The starting design is a 118-residue nanobody (VHH) modelled against a lipoprotein-related protein from Budviciaceae. It sits across strands and loops of the target, using all three CDRs and part of its framework. All structures and binding outcomes here come from computation, and none has been measured.

Target sequence: MHFLKVLSGAALAAALVGCSAADQAPTGPQVTGSVAYRERIALPKNANVTVTLADISRADAPARVLSSVTFPAKGKQVPFSFSLPYKPEQLVGAQTVSLFATISVDGKLLYTSTSVNEVLTNGSPAERNVLLERVQP

Starting nanobody: ELQLVESGGGLVQAGGSLTVSCAASGRTFSRRPMGWSRQAPGKERELVAVINIISTTSYADTVKGRFTISRDNAKNTLYLQMNSLKPEDTAMYYCAAVGLGSSEWAYWGQGTQVTVSG

Folding the sequences together gives this model.
């Protein structure tokens, strides 16, 4: 269960982490949670949900995307659960890491997160529910 | 606190192009979704473009394909490039930012006038 520990033995370190026939399945640490909005408006069937983990430590630079997943709503409605893998080495030097999420249809943004949803840094957990706001026309 | 100041408006002929800019003061520019709204005389304010902190963009149907929003975090500046301008694009253009922990556009500039003649 743990991603974890590699001891000094060369023993099965590669087999514990790198030797895997299941390279389609995510391994290693993940950020989890849900995406929702408050409006009582059903999503179109072709809506897509995107969840992004980004390093926003530097105010004078673009956010550095660490991981992102996009999945279709498929006629389901909020809340949407997500699991987003990341590599611990991506956090080196990061002071503030946040989740962002959007819901779009055909490239048009319907909902977006509008605040920092910190995870992993500054004592924040690896799980967070992200509330989106409707993009007003 | 965030302050927003627009510039770059002016008179331009139909079919022309213009870029308006929004200078932000404050350390939180890079952490906020930003947008451009416009208000023509006698009309309600219309949100024409939005950009979030990872540069995902969205546009009103009335400007899609003609306008491009962008941000430069190093300069604390938001841009709106407007091409193929039409007389109906004549409006006061406002820069806006979302408030932290809020669903609302909490910070607004005073606007820059764009007038499209012809």
């Amino acid at each position: 269960m743990h991603f974890l520990k590699v001891l000094s033995g060369a023993a099965l370190a590669a087999a514990l982490v790198g030797c895997s026939a299941a390279d389609q399945a995510p391994t290693g640490p993940q950020v989890t949670g849900s995406v929702a909005y408050r409006e009582r408006i059903a999503l179109p069937k072709n809506a897509n949900v995107t969840v992004t983990l980004a390093d926003i430590s530097r105010a004078d630079a673009p956010a550095r995307v660490l991981s992102s997943v996009t999945f279709p709503a498929k006629g389901k409605q909020v809340p949407f659960s997500f699991s987003l893998p990341y590599k611990p080495e991506q956090l080196v030097g990061a002071q503030t890491v946040s989740l962002f999420a959007t819901i779009s249809v055909d490239g048009k943004l319907l909902y977006t997160s509008t605040s920092v949803n910190e995870v992993l840094t500054n004592g924040s957990p690896a799980e967070r529910n992200v509330l989106l706001e409707r993009v007003q026309p | 606190e965030l302050q927003l100041v627009e510039s770059g408006g002016g008179l331009v002929q139909a079919g022309g192009s213009l870029t308006v800019s929004c200078a932000a003061s404050g350390r939180t520019f890079s952490r906020r979704p930003m947008g451009w709204s416009r208000q023509a005389p006698g009309k309600e304010r219309e949100l024409v473009a939005v950009i979030n902190i990872i540069s995902t963009t969205s546009y009103a149907d009335t400007v899609k394909g003609r306008f491009t929003i962008s941000r430069d975090n190093a300069k604390n500046t938001l841009y709106l490039q407007m091409n193929s301008l039409k007389p109906e694009d004549t409006a006061m253009y406002y820069c806006a930012a979302v408030g932290l922990g809020s669903s609302e556009w909490a910070y607004w500039g005073q606007g820059t006038q764009v007038t499209v003649s012809g």

Numbering is sequential along each chain, not by an antibody scheme, and residues are the binder's unless marked as the target's. In CDR1, S30, R31 and P33 meet target A59, V116 and T114, respectively. In CDR2, I53 and I54 share target F100, and S58 lies on target L109. CDR3 reaches target T114 and E133, and the framework touches target D60, A61 and P137. Each round makes substitutions in the best design so far, the parent, and is compared with it.

Round 1 combines S30F and V98A. S30 rests on target A59 and hydrogen-bonds to its backbone, while V98 touches target T114. The model suggests that the pair leaves affinity much higher than before, and both are kept. F30 stays on target A59 without the hydrogen bond, and A98 has no lasting contact. These contacts do not explain the gain, and neither substitution can be credited alone.

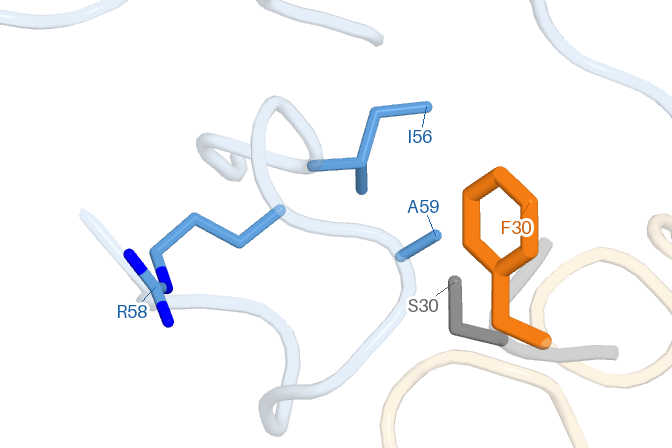
S30F beside target I56, R58 and A59, with the old side chain gray, the new one orange and target residues blue. Each close-up shows one of several predicted models, with close polar atoms joined by dashes; some don't hold up in repeat predictions, and the text doesn't count them.

Round 2 makes N52Y, replacing an asparagine that hydrogen-bonds to target T112. Binding probably improves, and the variant becomes the parent. Y52 lies across target L109, T112 and T114, and the pose shifts: I53 reaches target S115 and R31 bonds to target T96, while S58 leaves target L109. The broad ring plausibly buries surface that asparagine leaves exposed.

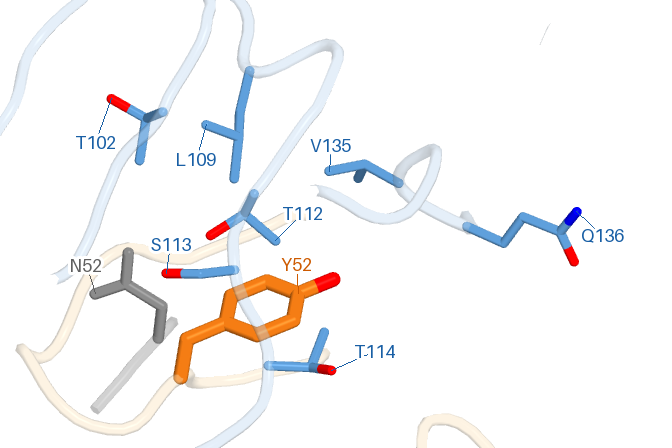
N52Y among target L109, T112 and T114.

Round 3 makes I54V, shortening a side chain that touches target T52 and F100. The predicted effect is strongly detrimental, so the parent stands. V54 keeps target F100 but no longer reaches target T52, suggesting that even one carbon matters to the fit here.

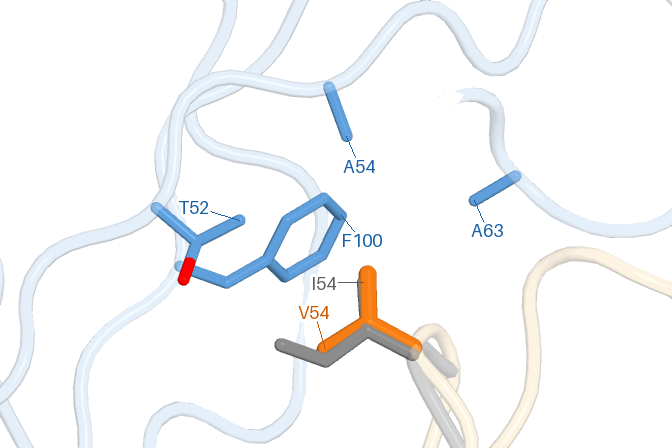
I54V near target T52, A63 and F100.

Round 4 pairs R31M with S103H. R31 bonds to target T96 and leans on target V116, and S103 touches target E133. The pair likely leaves complex formation about the same and is not kept. H103 still meets target E133, while M31 makes no persistent contact, so the arginine's contacts may be dispensable in this setting.

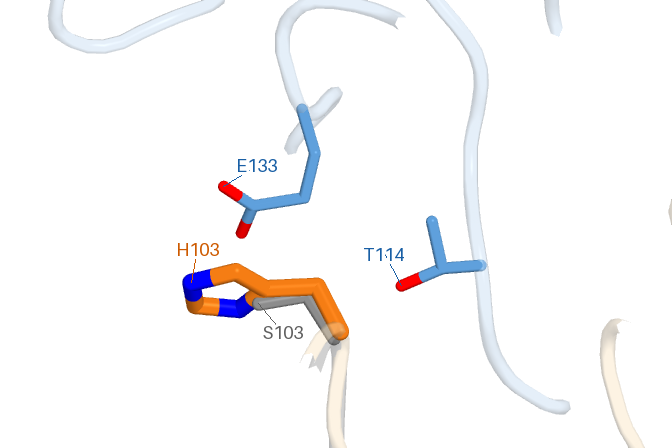
S103H beside target T114 and E133.

Round 5 combines F30S and G101N. F30 lies against target R58 and A59, and G101 grazes target S115. Relative to the parent, the pair seems to favor the modelled complex, and both carry forward. S30 regains its hydrogen bond to the backbone of target A59, while N101 still only grazes target S115. The restored bond may help, although the two effects are not separated.

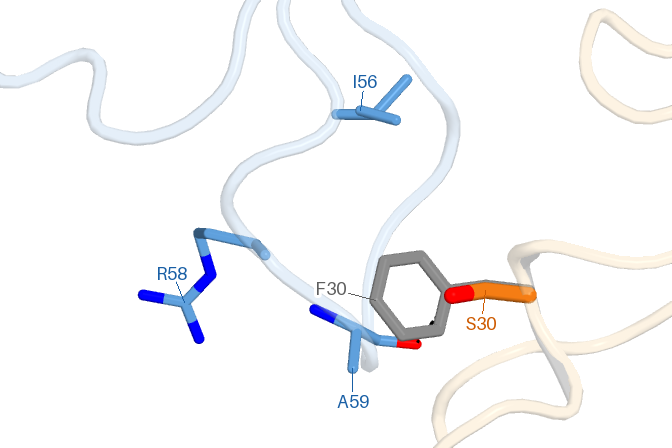
F30S beside target I56, R58 and A59.

Round 6 makes P33L and I53F, where P33 touches target T114 and I53 touches target F100 and S115. The variant shows much poorer predicted binding and is dropped. F53 keeps only target F100, L33 merely brushes target V135, and in the shifted pose R31 loses target T96 and V116. The larger side chains may push CDR1 out of place.

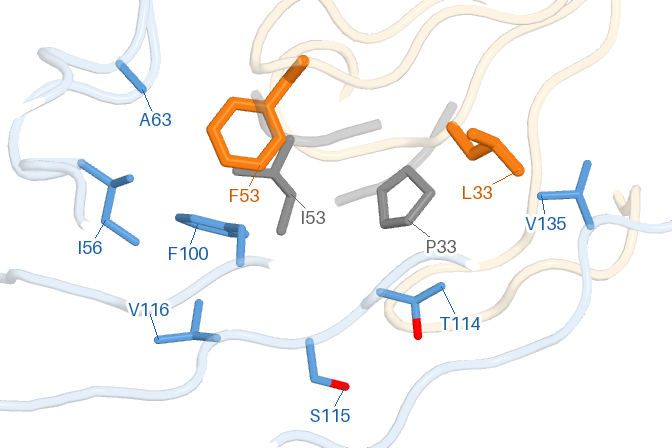
I53F and P33L with target F100, T114, S115 and V135.

Round 7 combines Y52F and S58R. Y52 covers target L109, T112 and T114, and S58 now bonds to the backbone of target P137. The model suggests that affinity ends up far lower, and the parent stays. No reliable pose emerges, so contacts cannot show whether the missing hydroxyl or the long, charged arginine is responsible.

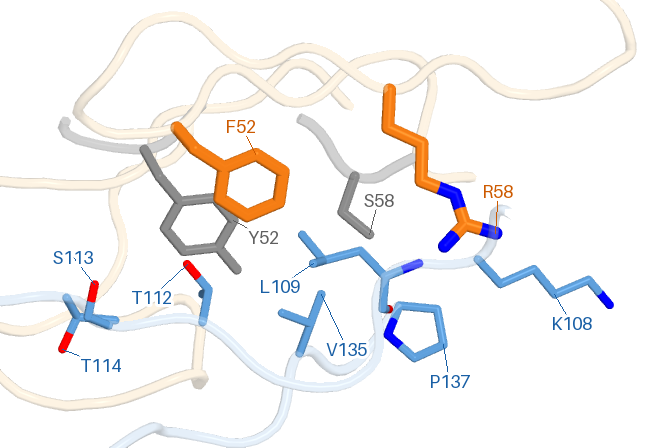
Y52F and S58R with target L109, T112, T114 and P137.

Round 8 pairs Y52N, which removes that same ring, with S103P, which replaces the serine against target E133. Binding probably deteriorates sharply, and neither is kept. The nanobody cannot be placed with confidence, which leaves the loss without a structural explanation.

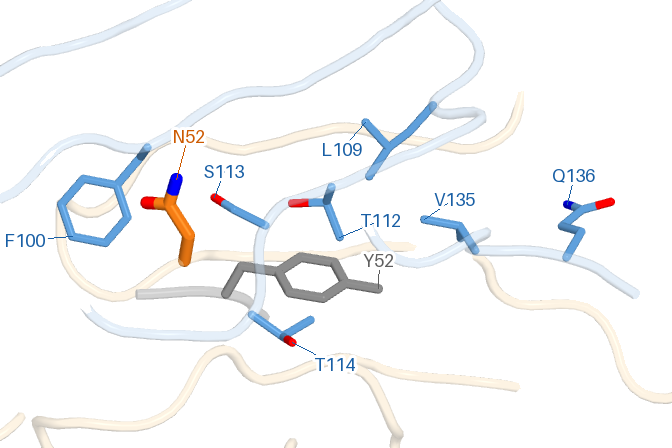
Y52N with target F100, L109, T112 and T114.

Round 9 makes Y52T and N101M, replacing the ring over target L109, T112 and T114 and the asparagine near target S115. The computed effect is strongly detrimental, and the pair is discarded. The pose shifts, T52 only skims target L109 and T112, and M101 finds no steady partner. Threonine is probably too small to cover what tyrosine covers.

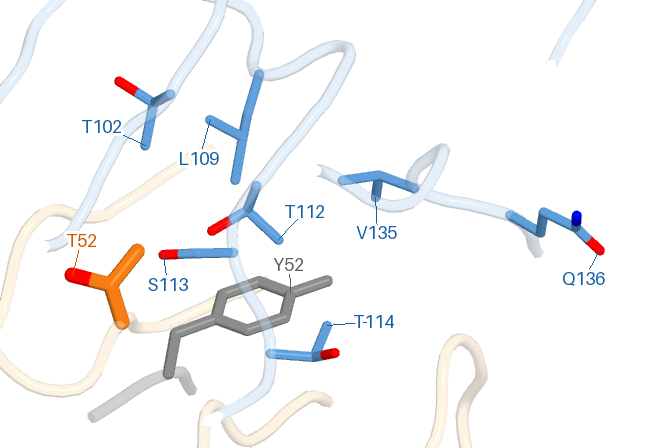
Y52T among target L109, T112 and T114.

Round 10 makes Y52N alone, taking the ring off target L109, T112 and T114. It likely disfavors complex formation strongly, so the parent stands. N52 scarcely reaches target T102 and T112, and as the pose shifts, S58 returns to target L109 while I53 loses target S115. In this parent, the tyrosine's coverage appears important, and its removal could by itself account for round 8.

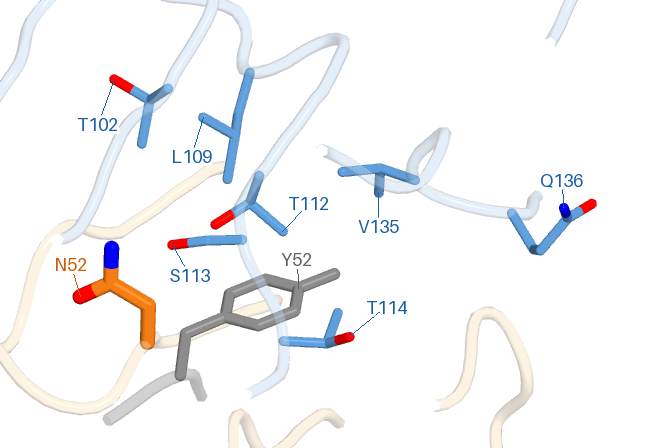
Y52N with target T102, L109, T112 and T114.

Round 11 combines P33L, Y52N and S55G. P33 touches target T114, Y52 spans target L109, T112 and T114, and S55 has no lasting contact. Relative to the parent, the trio seems to favor the modelled complex, and all three carry forward. In a shifted pose, L33 rests on target T112 and N52 hydrogen-bonds to it. I54 adds target A63, and S58 bonds to the backbone of target L109. Since Y52N alone is unfavorable, one or both of its companions must compensate. Leucine may supply the cover that tyrosine gave, and glycine may let CDR2 bend more easily.

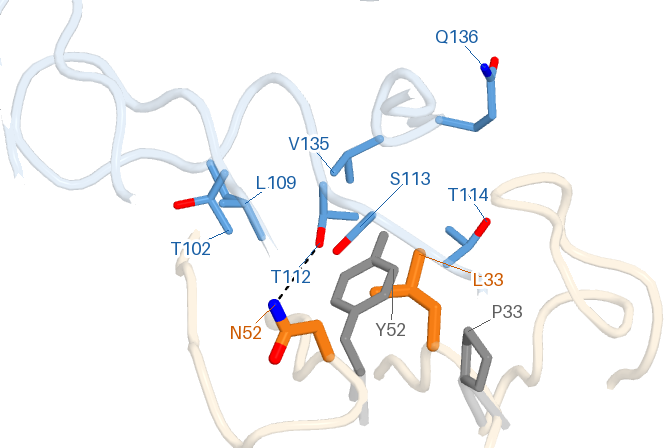
Y52N and P33L around target L109, T112 and T114.

Round 12 makes Y59D, replacing a tyrosine that only brushes target K108. The variant shows essentially unchanged predicted binding and is not adopted. D59 holds no steady contact, and V50 settles against target V135. Position 59 appears peripheral to the interface.

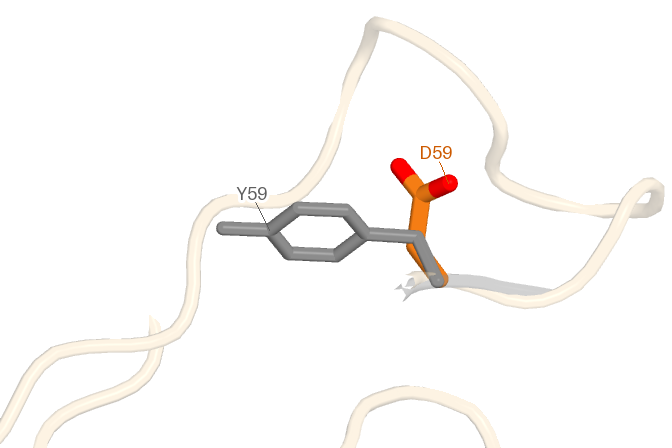
Y59D, with no target residue close enough to be drawn.

Round 13 combines I53V, S58E and S103H. I53 touches target F100, S58 holds target L109, and S103 touches target E133 and bonds to the backbone of target R134. The model suggests that the trio leaves affinity far lower, and it is dropped. There is no dependable pose to interpret, though altering three contact sites together may simply remove too much support.

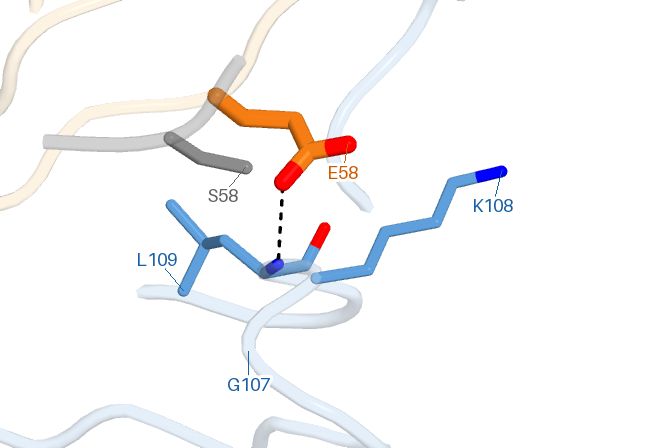
S58E beside target G107, K108 and L109.

Round 14 pairs R31K with V50Y. R31 leans on target V116, and V50 lightly touches target L109 and V135. Binding probably deteriorates greatly, and the parent stays. Y50 presses on both of those residues and bonds to the backbone of target L109, while K31 only grazes target T114. L33 loses target T112 and N73 loses its bond to target A61, so the bulky ring may gain local contacts at the expense of the overall fit, though R31K could also contribute.

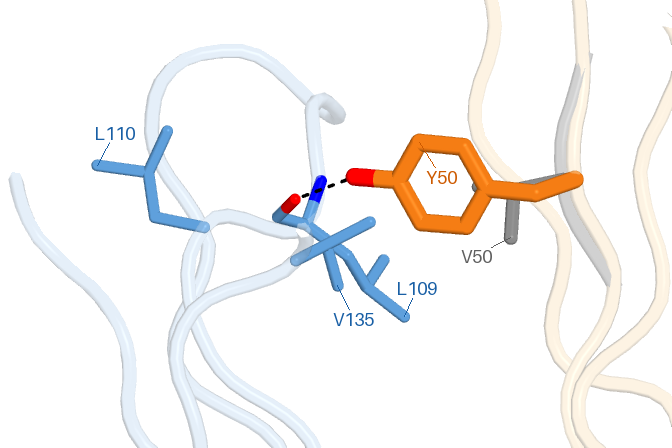
V50Y near target L109, L110 and V135.

Round 15 makes I54F, where isoleucine lies among target T52, A63 and F100. The expected effect is strongly detrimental, and I54 is retained. F54 keeps target T52 and F100 but not target A63, and the contacts of L33 with target T112, N73 with target A61 and S102 with target T114 are lost. Together with I54V, this suggests a site that selects for size and shape as well as hydrophobicity.

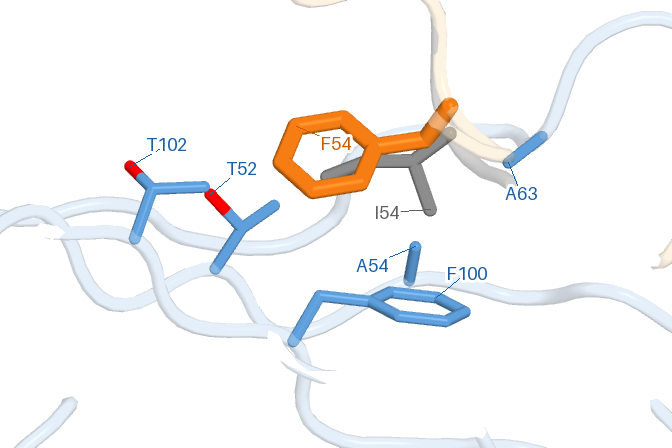
I54F among target T52, A63, F100 and T102.

Round 16 combines R31L and S103M. R31 touches target V116, and S103 meets target E133 and bonds to the backbone of target R134. The pair likely disfavors complex formation and is not kept. M103 spreads over target T114 and E133 through Q136 without that bond, L31 makes only glancing contacts, and N101 loses its backbone bond to target T114. The added packing may not repay the lost hydrogen bonds.

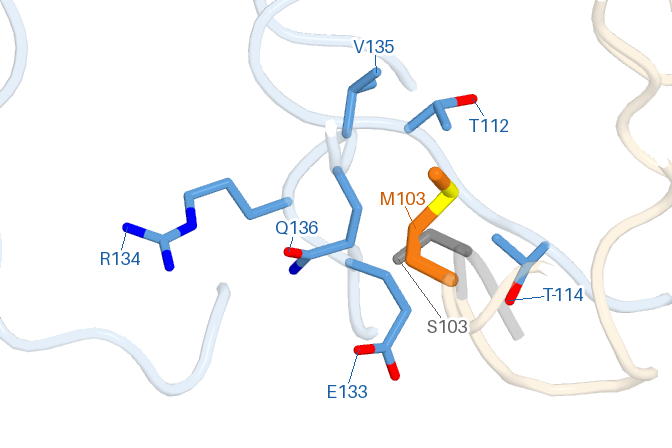
S103M with target T114, E133, R134, V135 and Q136.

Round 17 makes I53W, S58E and Y59L. I53 touches target F100, S58 bonds to the backbone of target L109, and Y59 brushes target K108. Relative to the parent, the trio seems to disfavor the modelled complex strongly, and it is discarded. W53 reaches target I56, F100 and V116, E58 bonds to target S104, and L59 grazes target G107. Hydrogen bonds to target T112 and to the backbone at target A61, D106 and L109 disappear, perhaps because the larger side chains unseat the nanobody.

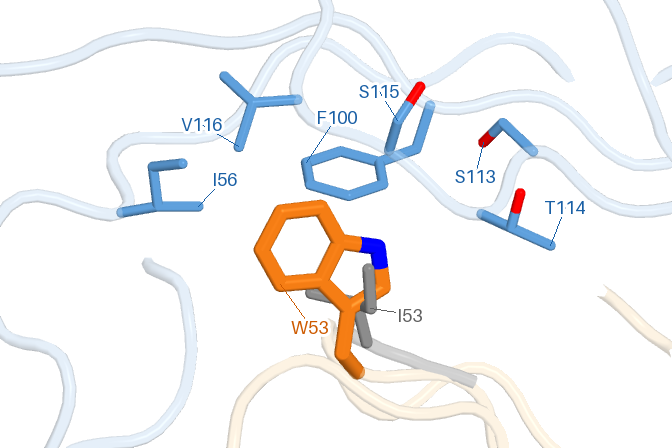
I53W among target I56, F100 and V116.

The best design overall comes from round 11. It differs from the start by P33L, S55G, V98A and G101N, is predicted to bind far better, and has a confidently modelled interface.

Final nanobody: ELQLVESGGGLVQAGGSLTVSCAASGRTFSRRLMGWSRQAPGKERELVAVINIIGTTSYADTVKGRFTISRDNAKNTLYLQMNSLKPEDTAMYYCAAAGLNSSEWAYWGQGTQVTVSG

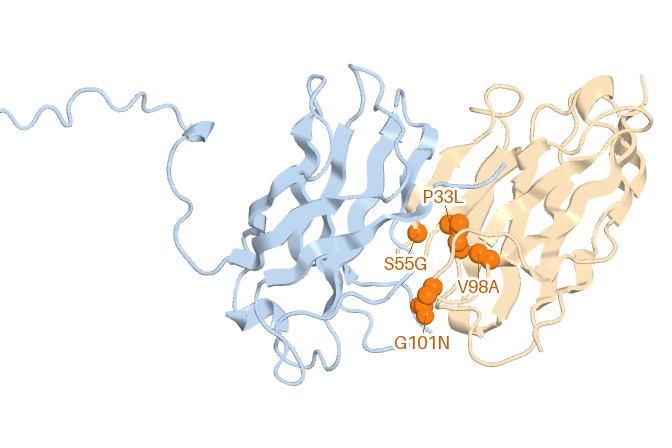
The whole final complex, with the target pale blue, the binder pale orange and the side chains that differ from the start as orange spheres.

Against this target, the predictions favor medium-sized, branched hydrophobic side chains on target F100. Isoleucine at 54 outperforms both valine and phenylalanine, and every variant replacing I53 fares much worse, although each carries other substitutions. They also favor covering target T112, either with Y52 alongside P33, or with L33 and a hydrogen-bonding N52 alongside G55, so these positions are best chosen together.

Around that center, the favored design hydrogen-bonds to the target's backbone through S58 and S103, both small and polar, as well as K64, N73, A74 and W105, while its own CDR3 backbone bonds to target T114. Position 59 appears tolerant. The predictions argue against shrinking residue 52 without compensation nearby, and against added bulk at 50, 53, 54 or 58, where new local contacts tend to come with losses elsewhere in the interface.